The target was an ABM domain-containing protein from Rhodopseudomonas, possibly a single domain of a larger chain. The binder, a nanobody, addressed a site formed by helices and neighbouring strands. All structures and outcomes described here were computed, and none was checked by experiment.

Target sequence: METDQARAIHLKLRCRGPDGQDLIDYLREAAPFYQELPGVTIRLLRNVERPGEFVEIVEYATREAFDADQIRIAEDQQMLKLLGRWRALLTDPPVVEHYEDISTSIG

Starting nanobody: QVQLVESGGGLVQAGDSLRLSCAASGRTSGISLMGWFRQAPGKERERVASITSSGRRTDYADSVKGRFTISRDNAKRTLYLQMNTLKPEDTAVYYCAAFPGYEWTYWGQGTQVTVSS

Modelled complex:
Amino acid sequence: METDQARAIHLKLRCRGPDGQDLIDYLREAAPFYQELPGVTIRLLRNVERPGEFVEIVEYATREAFDADQIRIAEDQQMLKLLGRWRALLTDPPVVEHYEDISTSIG
Amino acid sequence: QVQLVESGGGLVQAGDSLRLSCAASGRTSGISLMGWFRQAPGKERERVASITSSGRRTDYADSVKGRFTISRDNAKRTLYLQMNTLKPEDTAVYYCAAFPGYEWTYWGQGTQVTVSS
């Protein structure tokens, strides 16, 4: 039986430009739209040693939120427009990793 | 990293049914959606149906709702498209695709479906 655990997606990004300011500006605009879907939270981490490199973290409170957002990312016209702009900011395809939140397993 | 191979296409009469299969191999654990697309001659590729890796959610193009059913068998790593009440307008090359989380990245070679009147 598949569990209903919270999920996260990590996207390791390498940005065009020397410090990735365009990605920061993009997410300032886009993250409110992303988070309109209940249970979706965006975090952005910048690599302190390589400032043009980031980890974008999309946290999902439930498996249902994850499933719904995957369909939205793939098929919603506004999301597709935003992701086209996002893609243009990157030098390479993102490295994408999927995580289950198993924090309850450690207390 | 992920390879997709479609099968099950063919020539059928309007009103017939056909079932397409897509075998997935490689590093499939990072795939969050799979889907079927189609492209008729001279037209842009269009999404037909999609299903989450959990199987919990499906989505369909309006033109196929009620006639087509997407499903998956995780043990066999196989995606299916059951196509009922086929129409000549369904004639196209059908593609299996896989979505690792930001775009439809992996594609099969396609299988031809031709529906004669």

Residues were numbered sequentially along each chain, without an antibody numbering scheme. Initially, the binder's CDR1 lay against target F66, Q70, I71 and H98, CDR2 mainly along R63 to E75, and CDR3 against I73, A74, W86 and P94 to H98. Each variant was compared with the template, the best design up to that point. Substituted positions always belong to the binder.

The first variant combined L to P at position 33 (CDR1) with S to T at position 53 (CDR2). L33 had rested on target Q70 and I71, and S53 had hydrogen-bonded to R63. Computed binding fell sharply, and no reliable complex emerged. Proline may have distorted the loop, although the two effects could not be separated.

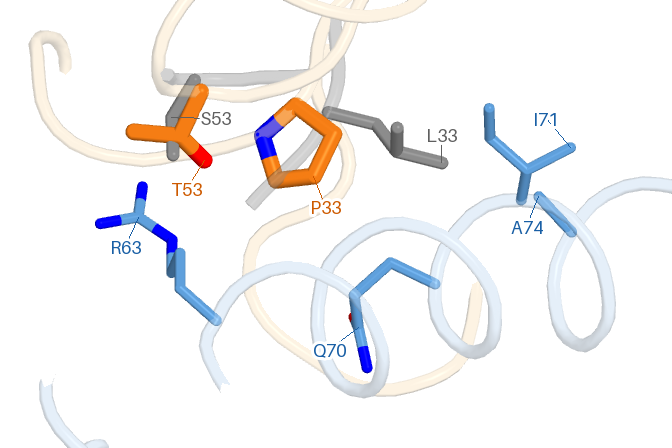
L to P at 33 and S to T at 53, overlaid on the template pose near target R63, Q70 and I71, with old side chains gray, new ones orange and target residues blue. Only one of the repeated predictions is pictured each time, with dashes for its possible hydrogen bonds; the text follows the consensus of the predictions, so the two can differ.

S to N at position 50 (CDR2) replaced a serine hydrogen-bonded to target E75. Predicted binding was essentially unchanged, and the template was retained. Asparagine made the same bond, suggesting that either small polar group could serve.

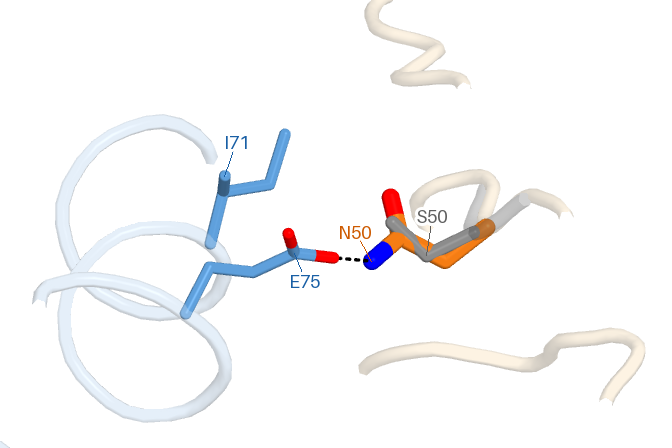
S to N at 50, beside target I71 and E75.

G to R at position 30 (CDR1) was paired with G to E at position 101 (CDR3). The backbone of G30 had bonded to target H98, while G101 had grazed Q70 and I73. This was a poorer predicted binder, with no dependable pose. Long, charged side chains may have been hard to accommodate at one or both sites.

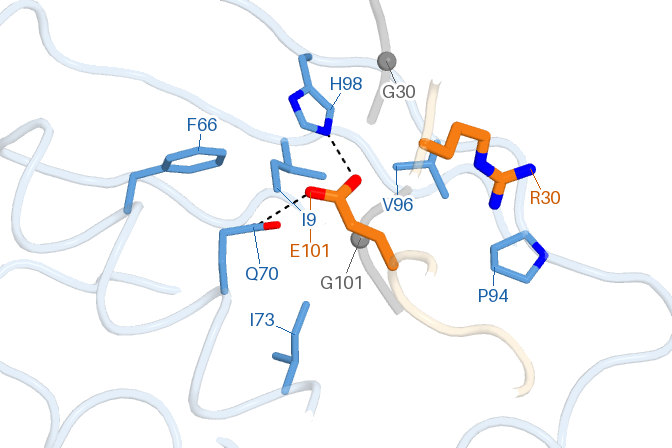
G to R at 30 and G to E at 101, near target Q70, I73 and H98.

R to H at position 56 (CDR2) altered a residue that formed a salt bridge with target D4. Computed binding held level, so the substitution was not adopted. Histidine lay against R63 instead, implying that the bridge was dispensable.

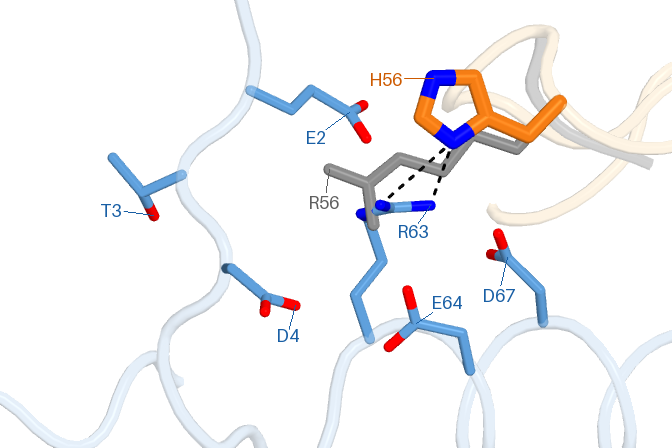
R to H at 56, near target D4 and R63.

S to F at position 29 (CDR1) involved a serine without stable target contacts. Computed binding went up, and this variant became the template. Phenylalanine made no stable contact either, but binder I31 now leaned on target H98, and the backbones of I31 and S53 bonded to Q70. G30 lost its bond to H98, and S32 its contact with F66 and bond to Q70. The benefit was probably indirect, through a reshaping of CDR1.

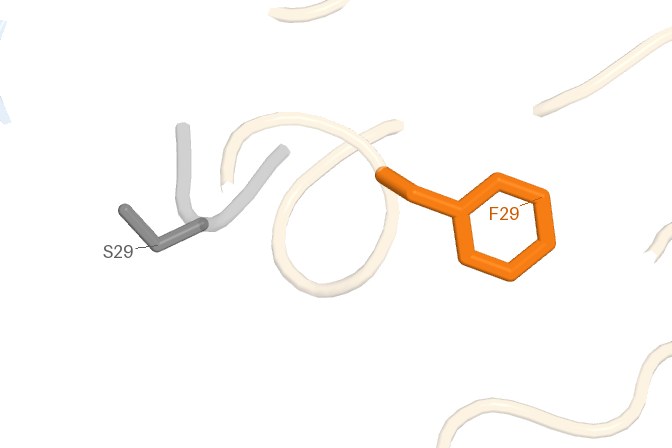
S to F at 29, with the earlier binder overlaid on the new pose and no target residue close enough to draw.

T to M at position 52 (CDR2) came with F to L at position 99 (CDR3). T52 had sat against target D67 and I71, and F99 against I73 and A74. The result was a much poorer predicted binder that could not be placed reliably, leaving the cause unresolved.

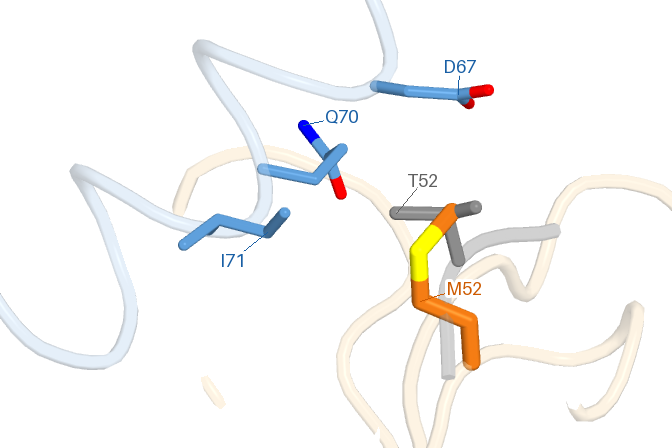
T to M at 52, beside target D67, Q70 and I71.

T to M at position 52 was then made alone, again replacing the threonine against target D67 and I71. Computed binding dropped steeply, and no credible pose was found. Methionine was therefore sufficient for the loss, presumably because it was too long for the space against the helix.

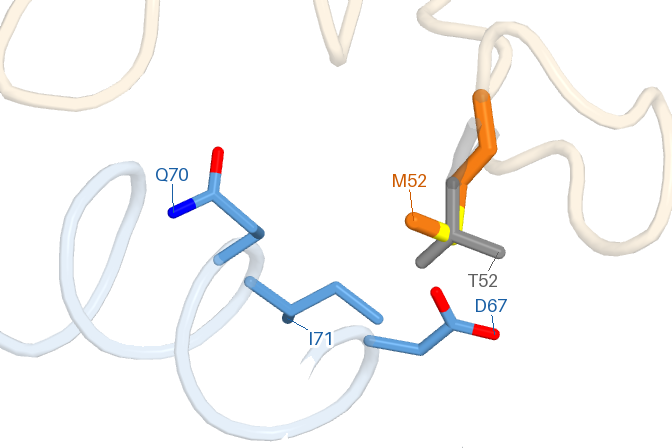
The single substitution T to M at 52, with target D67, Q70 and I71.

G to S at position 30 was combined with F to L at position 99. G30 by then had no stable contact, while F99 still covered target I73 and A74. The pair gave a better predicted binder and was carried forward. S30 remained unengaged and L99 kept only I73. Elsewhere, binder R57 reached target I71, D59 reached E75, and Y102 exchanged P94 and V96 for L11. The smaller leucine may have let CDR3 resettle, but neither substitution was isolated.

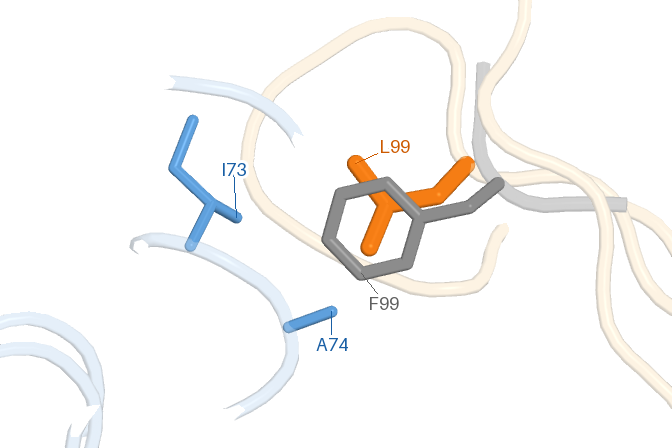
F to L at 99, beside target I73 and A74.

P to E at position 100 (CDR3) replaced a proline whose backbone bonded to target H98. Computed binding rose, establishing a new template. E100 lay against V96, binder L99 and W104 gained contacts with Q70 and A74, and hydrogen bonding to Q70 passed from I31 and S53 to the backbone of L33. With no new salt bridge, greater loop freedom seemed a likelier explanation than charge.

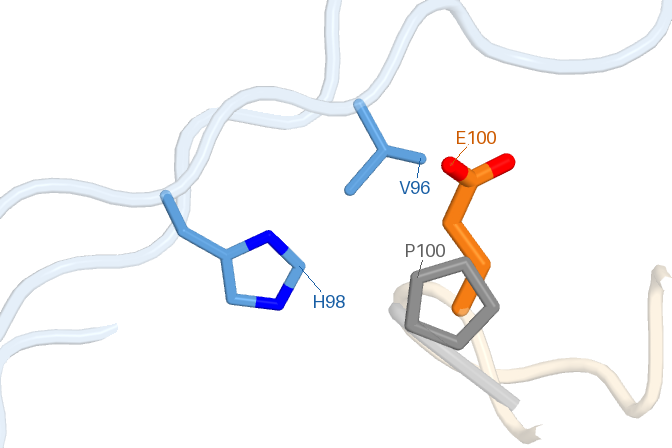
P to E at 100, near target V96 and H98.

S to Q at position 32 (CDR1) lengthened a residue that only brushed target Q70. There was no appreciable change in predicted binding, and the template stood. Glutamine found no steady partner and binder L33 lost its bond to Q70, apparently at little cost.

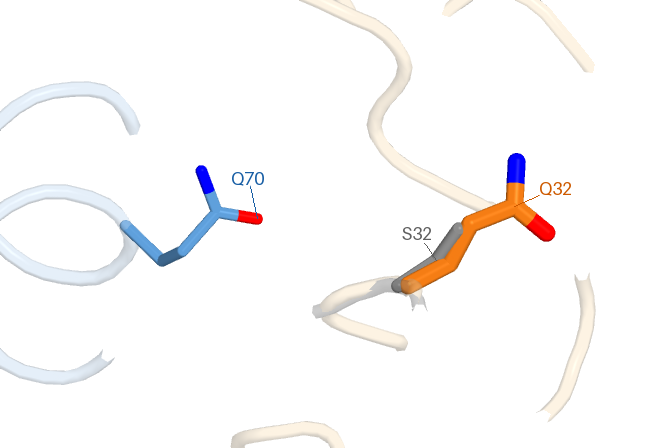
S to Q at 32, near target Q70.

S to E at position 53 put an acid in place of the serine bonded to target R63. Computed binding stayed about the same, and serine was kept. Glutamate formed salt bridges with R7 and R63, whose benefit may have been offset by the cost of shedding water.

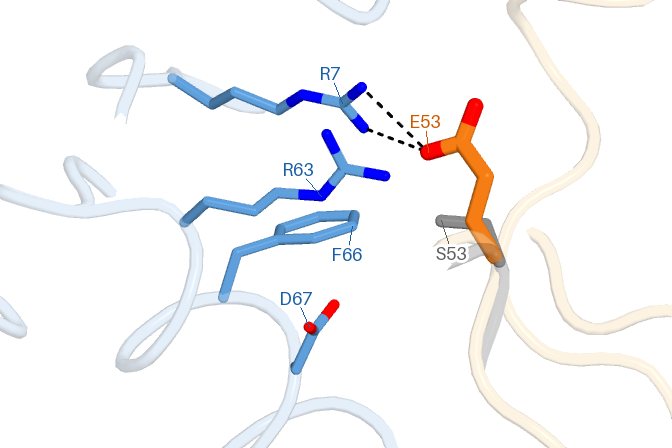
S to E at 53, with target R7 and R63.

L to F at position 99 accompanied E to D at position 100. L99 had contacted target Q70 and I73, and E100 had contacted V96. Computed binding went down. F99 added A74, and D100 traded V96 for a backbone bond to H98. Despite new polar contacts elsewhere, binder R57 lost A68, D59 lost E75, and L33 lost its bond to Q70. The bulkier ring or the shorter acid may have seated the binder less well.

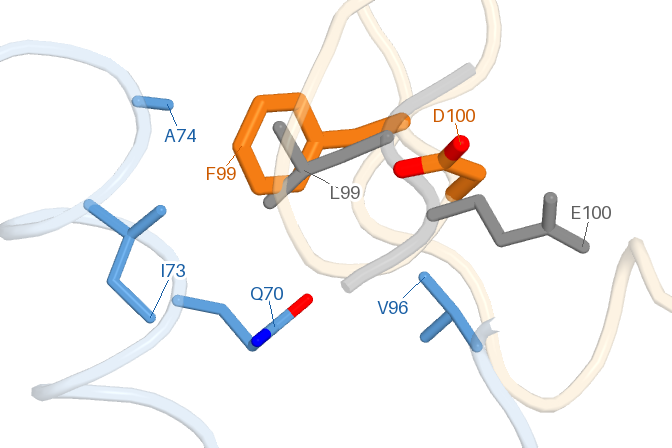
L to F at 99 and E to D at 100, near target Q70, I73, A74 and V96.

S to T at position 30 was made together with S to I at position 53. S30 had barely reached target R63, to which S53 was hydrogen-bonded. This variant was a better predicted binder and replaced the template. T30 nestled against V96 and H98, bonding to the latter through its backbone, while I53 merely skimmed E2. Binder S32 regained F66 and its bond to Q70, as I31, L33 and L99 each gave up a contact. The pattern suggested firmer anchoring of CDR1, though the credit could not be divided.

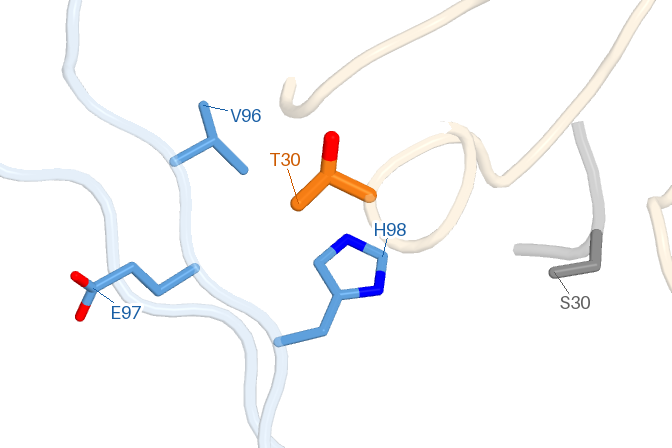
S to T at 30 near target V96, E97 and H98, with the earlier binder overlaid on the new pose.

L to R at position 33 was joined by R to E at position 57 (CDR2). L33 had rested on target Q70, and R57 along D67, A68 and I71. Predicted binding deteriorated greatly, with no trustworthy pose. Arginine may have crowded the helix, or glutamate may have been repelled by D67.

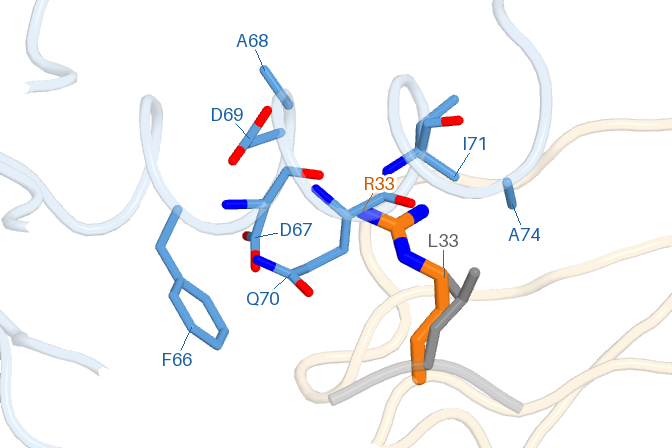
L to R at 33, overlaid on the template pose near target D67, Q70 and I71.

T to V at position 30 was also paired with R to E at position 57. T30 had engaged target V96 and H98, and R57 the same three helical residues. A far poorer predicted binder resulted, in a different pose. V30 had no stable contact, and E57 bonded to Q77. The charge reversal, shared with the preceding variant, was a plausible cause, but loss of the threonine hydroxyl could also have contributed.

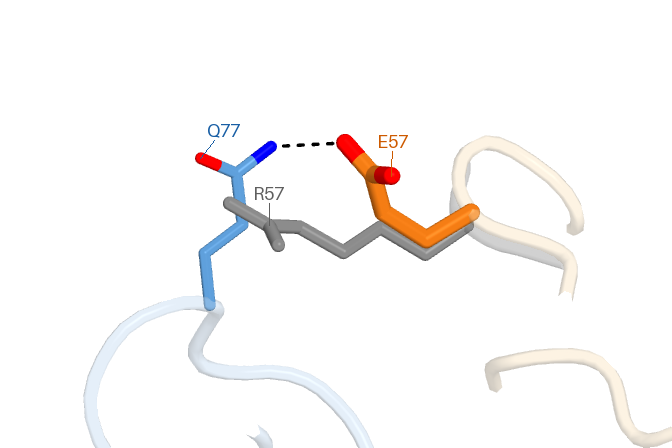
R to E at 57 near target Q77, with the earlier binder overlaid on the new pose.

F to Y at position 29 was tested with S to G at position 54 (CDR2). F29 had lightly touched target H98, and S54 had hydrogen-bonded to D67. Computed binding declined. Y29 was similarly peripheral, G54 only grazed R63, and binder T30 lost V96. The missing bond to D67 offered one explanation, without excluding an effect of tyrosine.

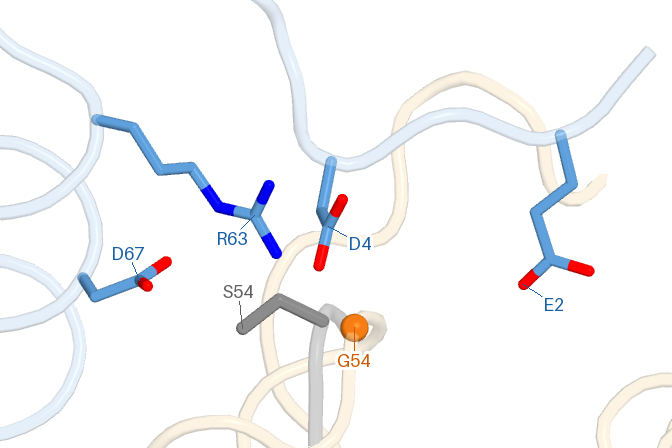
S to G at 54, near target R63 and D67.

R to K at position 56 was combined with Y to A at position 102 (CDR3). R56 had lain against the like-charged target R63 while forming a salt bridge with D67. Y102 had contacted L11, E56, I73, L83 and W86, with a hydrogen bond to E56. Computed binding went down heavily, and no pose was convincing. Because position 56 had earlier tolerated histidine, removing the ring from this largely hydrophobic pocket was the likelier cause.

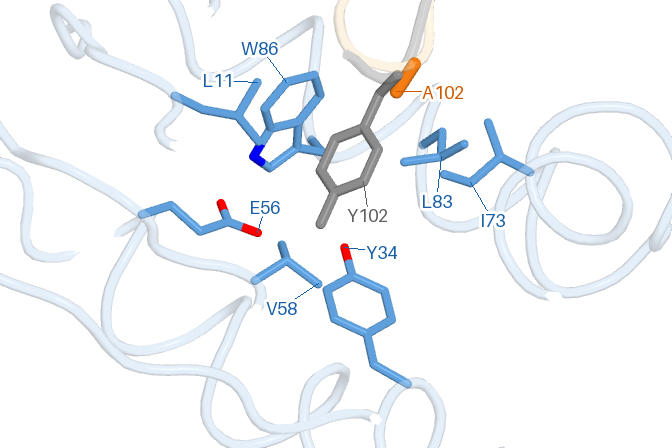
Y to A at 102, among target L11, E56, I73, L83 and W86.

The best design overall carried F29, T30, I53, L99 and E100. It was a much better predicted binder than the starting nanobody, with a confidently modelled interface.

Final nanobody: QVQLVESGGGLVQAGDSLRLSCAASGRTFTISLMGWFRQAPGKERERVASITISGRRTDYADSVKGRFTISRDNAKRTLYLQMNTLKPEDTAVYYCAALEGYEWTYWGQGTQVTVSS

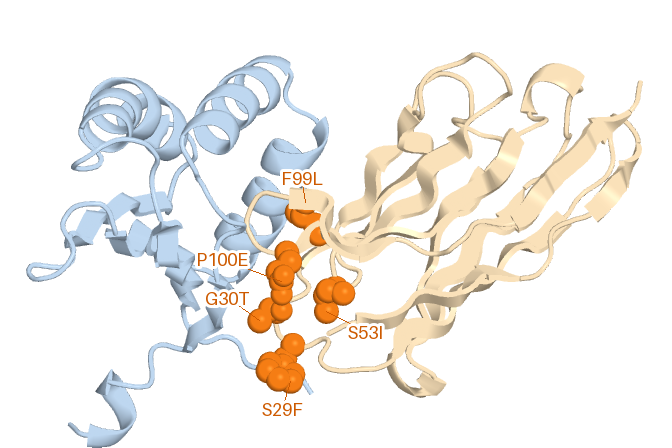
The final complex, with the target pale blue, the binder pale orange and side chains that differ from the start as orange spheres.

Overall, the predictions favored a binder that held the target helix from D67 to E75 while reaching the adjacent pocket and strand. On the helix, they favored compact T52, a hydroxyl at 54 for target D67, arginine at 57, and leucines at 33 and 99 for Q70 and I73. Tyrosine at 102 suited the pocket, offering a ring to its hydrophobic walls and a hydrogen bond to target E56, while binder E103 paired with R87. Target V96 and H98 were best met by T30 and E100, with F29 apparently helping indirectly. Positions 32, 50, 53 and 56 tolerated some change. The clearest substitution to avoid was methionine at 52. Proline or arginine at 33, an acid at 57, glycine at 54, alanine at 102, and long charged residues at 30 and 101 were also disfavored, although only as members of pairs.